# Side-chain choices for a nanobody against a bacterial nitroreductase

The target was a bacterial protein of the nitroreductase family. Its site combined helices bearing hydrophobic and charged side chains with neighbouring loops and short stretches of strand.

Target sequence: MNEVIKTIKKRRMTGKFKNSQLTDEQIIEIINAGQHAPSVQKQQAWNFTVIQDRELLNELSKESKLIGQKSDAEVIRKLNSKEDYHVFYNAPTVIIVSADKEAMMPEAECIAATQNMLLAAESMNIGACWISALEGLFNSHKGDEYRKKLNLGDNQIPQLAISLGHIESRPEKAYPRRNGKYKFIR

Starting nanobody: QVKLQQSGGGLVQPGGSLRLSCAASESIGISDFIGWYRQAPGNQRELVATINPFGILIYADSVKGRFTISRDNAKNTVYLQMNNLEPGDTAVYYCNLLRILLRGRILEYWGQGTQVTVSS

All structures and binding effects here were computed, and experiments would be needed to confirm them. Numbering runs sequentially along each chain, without an antibody scheme. Each variant was built on and compared with the template, the best design up to that point, and every mutation was in the binder.

## S27A

S27A in CDR1 left computed binding about the same. Serine had hydrogen-bonded to the backbone of target P176, whereas alanine only grazed Y175 and P176, so that bond seemed to add little. The template kept serine.

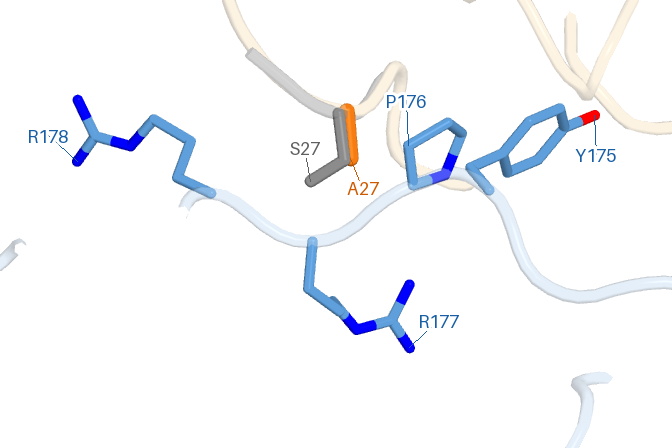
S27A near target Y175, P176 and R178, with the old side chain gray, the new one orange and the target blue. Throughout, dashed lines are the polar contacts of just the one model drawn; the description keeps to bonds found in a majority of the models.

## I100M and L102N

The CDR3 pair I100M and L102N was predicted to be harmless, but offered no gain and was not kept. Methionine rested on target I76 as isoleucine had, and asparagine, like leucine, only skimmed the target around S132 and E135.

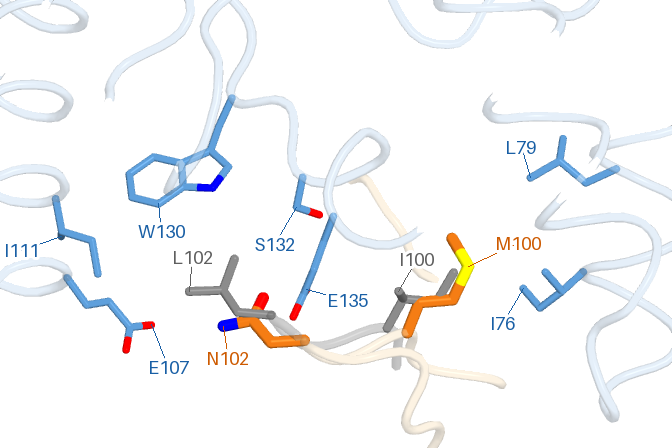
I100M and L102N with target I76, E107, S132 and E135.

## I58V

With I58V in CDR2, predicted affinity was lower. Isoleucine had lain against target K78 and L79, but the shorter valine reached only K78. Binder I56 also lost L79, suggesting that covering this leucine mattered.

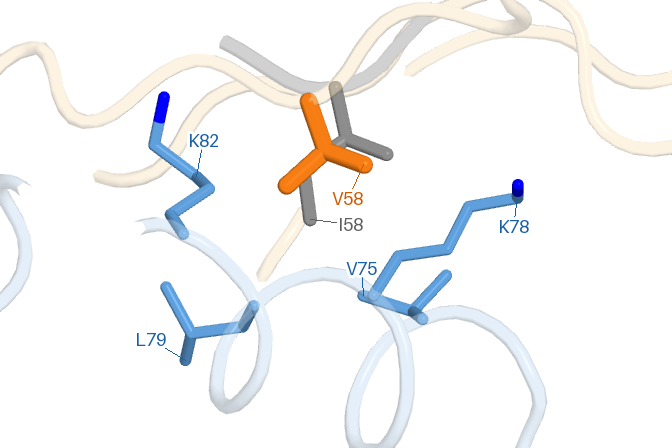
I58V beside target K78 and L79.

## E26W, F54P and L102F

Computed binding went down sharply with E26W, F54P and L102F. In the template, E26 formed a salt bridge with target R178, L102 made only glancing contact, and F54 in CDR2 nestled among target M13, T14, G15, Y89, C129 and P171. The variant could not be placed reliably. Losing that ring was a plausible cause, though not isolated here.

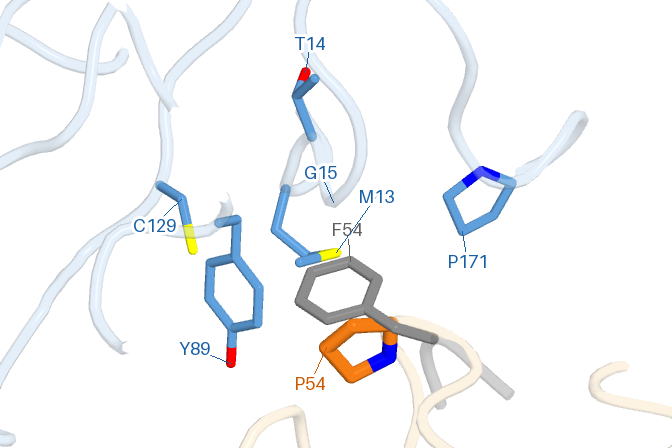
F54P among target M13, Y89, C129 and P171.

## E26A, I30F and L57K

Together, E26A, I30F and L57K were predicted to be helpful, and all entered the template. Alanine gave up the salt bridge to target R178, and lysine lost a backbone hydrogen bond to target K82. Phenylalanine in CDR1 met target M13, as isoleucine had. Its larger surface may have helped, but the contacts did not explain the gain.

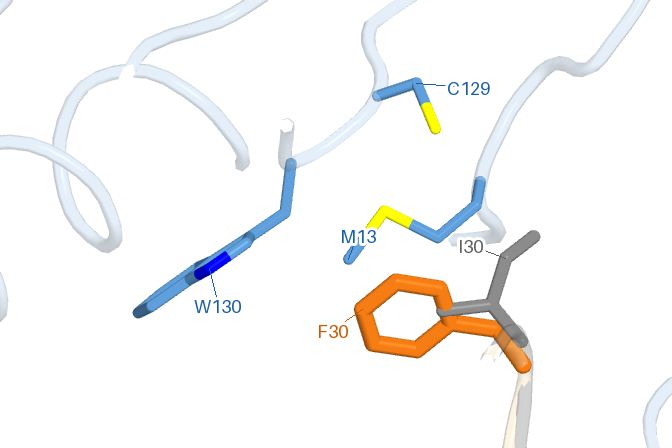
I30F near target M13, C129 and W130.

## L102Y

Predicted affinity hardly moved with L102Y, so leucine stayed. Where leucine had brushed target S132 and E135, tyrosine leaned on target E107 and hydrogen-bonded to it. The cost of stripping water from these polar groups may have offset the bond.

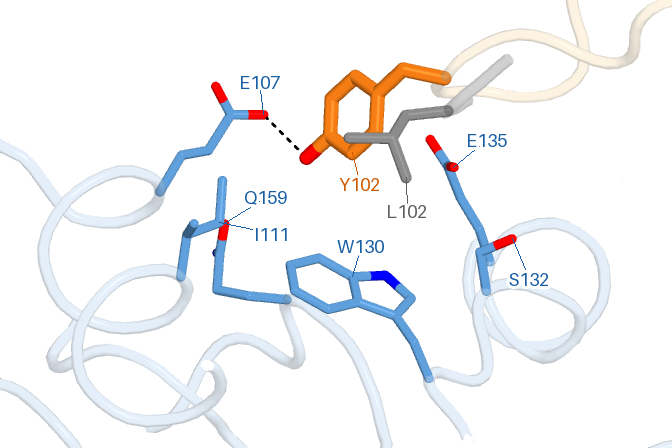
L102Y with target E107, S132 and E135.

## F30V and F33Y

The variant with F30V and F33Y in CDR1 was predicted to bind more weakly. Position 30 still touched target M13, and position 33 still covered target V75 and L79. With the partners unchanged, either valine's smaller surface or a hydroxyl beside hydrophobic residues could have been responsible.

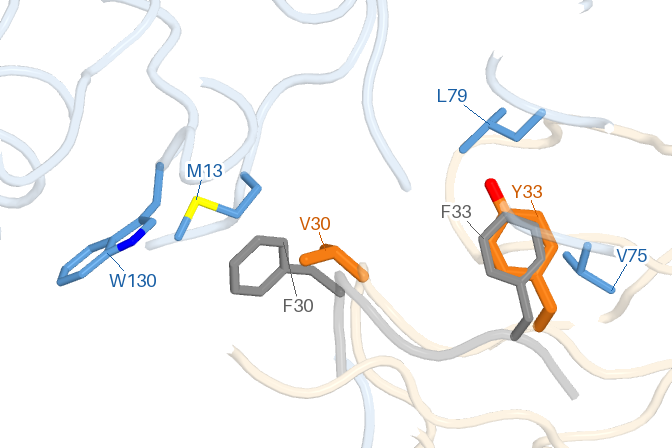
F30V and F33Y with target M13, V75 and L79.

## R103W

R103W in CDR3 made computed binding go up and was carried forward. Arginine had formed salt bridges with target E107 and E135. Tryptophan instead lay against both glutamates and I111, keeping the backbone hydrogen bond to E135. Binder F30 also gained target C129, L102 gained target I111, and the G104 backbone bonded to E135. Despite its acidity, this patch apparently suited a broad ring better than a positive charge.

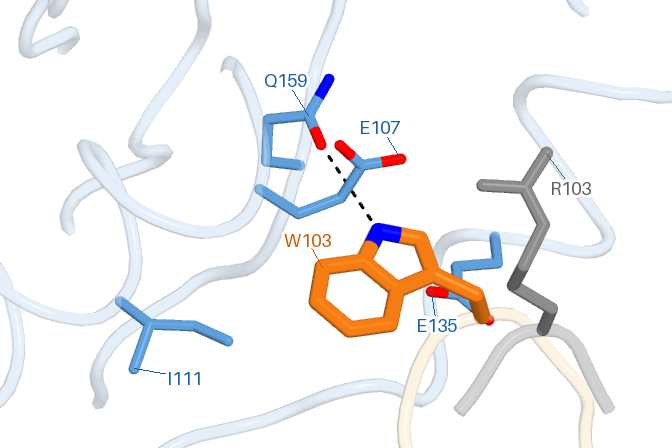
R103W among target E107, I111, E135 and Q159.

## F54L

Predicted affinity was far lower with F54L. Leucine retained target M13, G15, Y89 and P171 but missed T14 and C129, while binder I106 slipped off target I76. Hydrophobicity alone seemed insufficient in a pocket that the flat phenyl ring filled more fully.

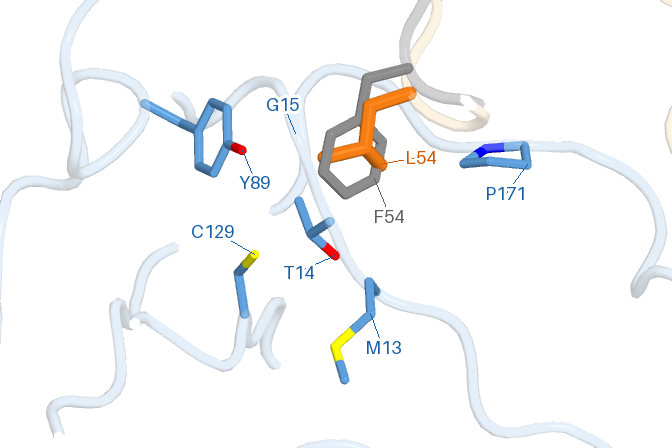
F54L with target M13, T14, Y89 and C129.

## F33I

F33I was predicted to be very harmful. Phenylalanine had spanned target V75 and L79, a helical turn apart. No dependable bound structure emerged for isoleucine, so a poor fit of its shorter, branched side chain remained an inference.

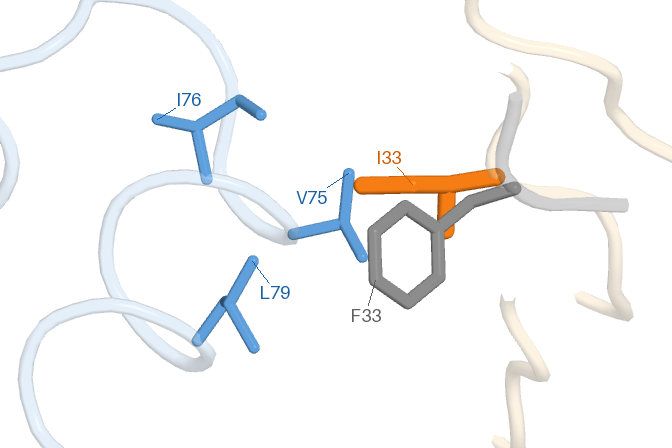
F33I beside target V75, I76 and L79.

## S27L, I100W and L102K

With S27L, I100W and L102K, computed binding went down. Leucine lost serine's hydrogen bond to target P176, while tryptophan stayed on target I76. Lysine traded contact with target I111 and S132 for a salt bridge to E107. Binder W103 came away from E107 and I111, and F30 from target C129, so the new charge pair may have come at the expense of useful packing.

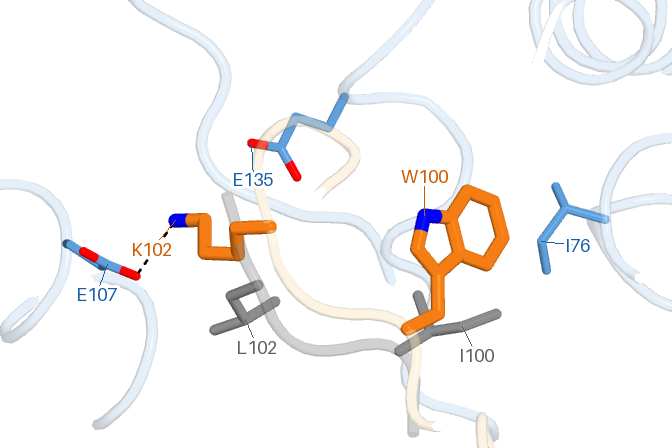
I100W and L102K near target I76, E107 and E135, with the old binder overlaid on the new pose.

## G29S, F30G and W103R

Combining G29S, F30G and W103R gave lower predicted affinity. Position 29 had no lasting contact either way. Glycine at 30 abandoned target M13, C129 and W130, and arginine formed a salt bridge with target E135 but left E107 and I111. Losing either ring could have contributed.

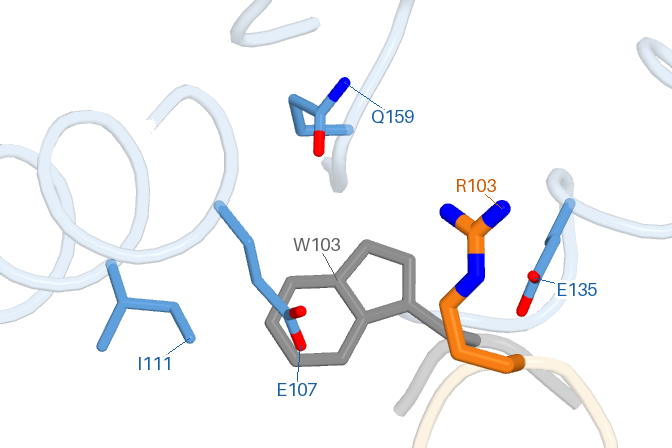
W103R with target E107, I111 and E135.

## A26E and I106W

The variant carrying A26E and I106W was predicted to bind more tightly and became the template. The restored glutamate only grazed target R178, where alanine had made no stable contact. In CDR3, tryptophan extended isoleucine's contact with target I76 to D72 and A73. Framework Y37 gained target V75, although I56 lost target L79 and W103 its backbone bond to target E135. The wider reach of W106 was the likelier explanation, but neither mutation was tried alone.

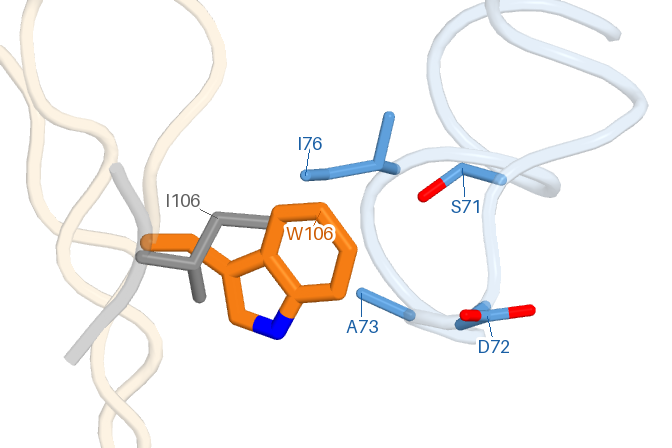
I106W beside target D72, A73 and I76.

## F30L, F54Y and L98K

Computed binding went down steeply with F30L, F54Y and L98K, and the model gave no trustworthy placement. The mutations removed the ring by target M13, C129 and W130, added a hydroxyl to the pocket-filling ring at 54, and put a charge where CDR3 leucine had covered target V75 and I76. Their effects could not be separated.

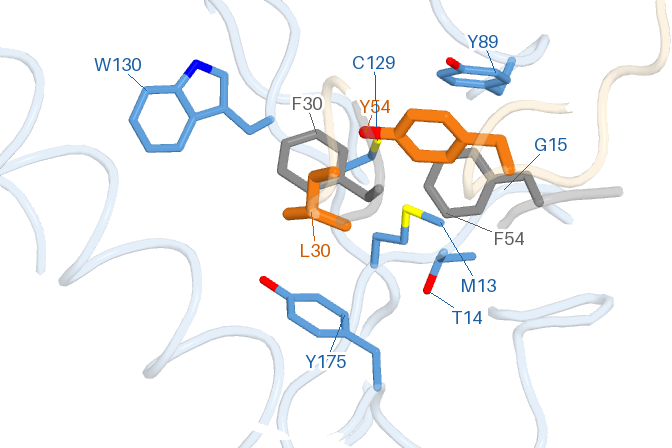
F30L and F54Y among target M13, Y89, C129 and W130.

## F30Y and F33V

F30Y with F33V was predicted to bind much more weakly. Tyrosine kept target M13 but lost C129 and W130, and valine kept target V75 but lost L79. Binder L47, F54 and W103 also shed contacts. The result echoed F33I, although tyrosine may have shared the blame.

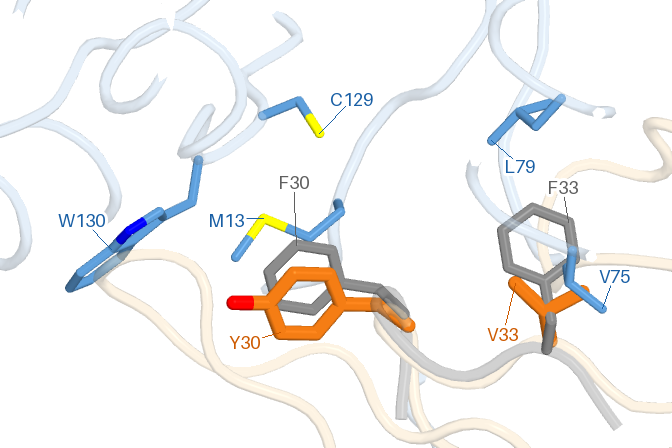
F30Y and F33V with target M13, V75, L79 and W130.

## F54L, I56E and G104D

Predicted affinity was much lower with F54L, I56E and G104D. Leucine held only M13 and Y89 in the target pocket. Glutamate in CDR2 kept target Y85 but exchanged K82 and Y89 for L79, and aspartate in CDR3 lost glycine's faint contact with target E135. F54L alone had caused a large predicted loss, so the acids' contribution was unclear.

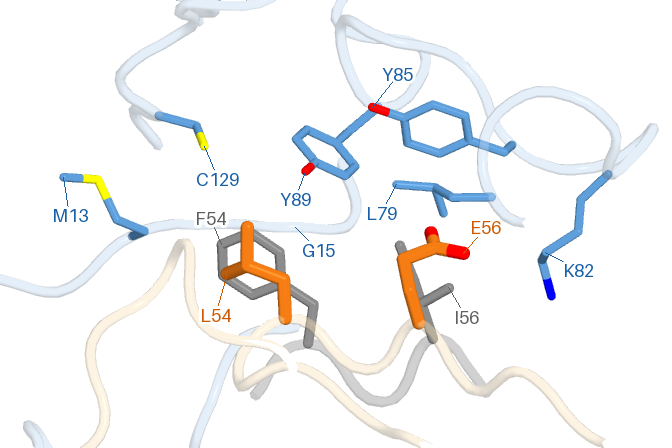
F54L and I56E near target M13, L79, Y85 and Y89.

## I56N

On its own, I56N was predicted to be harmful. Isoleucine had fitted against target K82, Y85 and Y89, whereas asparagine scarcely reached Y89, and binder Y37 lost target V75. The tyrosine rings and lysine's carbon chain probably favored a nonpolar neighbour.

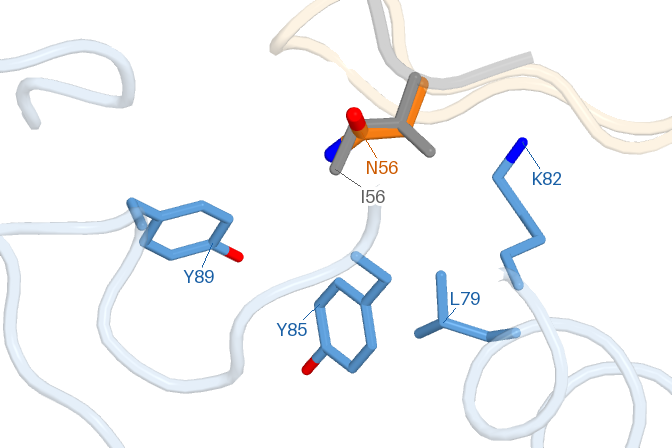
I56N beside target K82, Y85 and Y89.

## W103R, W106I and L107E

Computed binding went down with W103R, W106I and L107E. Arginine made a salt bridge with target E135 and hydrogen bonds with Q159, but gave up tryptophan's packing against target E107 and I111. Isoleucine kept target I76 without D72 or A73, and the binder's own residue 107 had no lasting contact in either form. The added polar bonds apparently could not replace the rings.

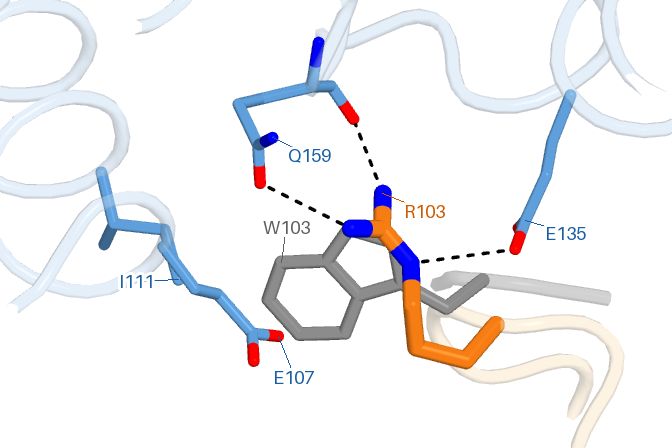
W103R among target E107, I111, E135 and Q159.

## The resulting design

The best design was the template formed by A26E and I106W, predicted to bind far more tightly than the start. It carried I30F, L57K, R103W and I106W, with position 26 back at its original glutamate.

Final sequence: QVKLQQSGGGLVQPGGSLRLSCAASESIGFSDFIGWYRQAPGNQRELVATINPFGIKIYADSVKGRFTISRDNAKNTVYLQMNNLEPGDTAVYYCNLLRILLWGRWLEYWGQGTQVTVSS

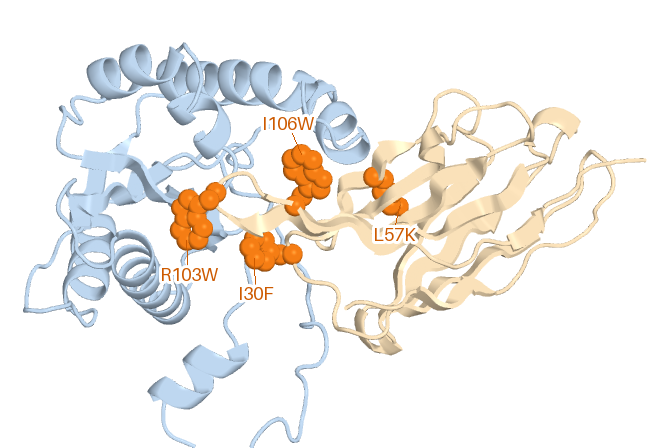
The whole final complex, with the target pale blue, the binder pale orange and side chains that differ from the start as orange spheres.

## What the target wanted

The predictions favored aromatic anchors in every CDR. The clearest were binder F54, in the pocket around target M13, Y89 and C129, and binder F33, across target V75 and L79. Tryptophan was preferred to arginine at 103, against target E107 and I111. F30 by target M13 and W106 by target I76 also looked favorable, though they were only changed alongside other positions.

Around these rings, the predictions favored isoleucine at 56 and 58, covering the target from K78 to Y89. Binder positions 27, 100 and 102 tolerated some substitutions without benefit.

The changes to avoid, by these estimates, were replacing the rings at 33 or 54 with aliphatic side chains, shortening 58 and making 56 polar. Trading close packing for salt bridges to the target's glutamates brought no predicted gain.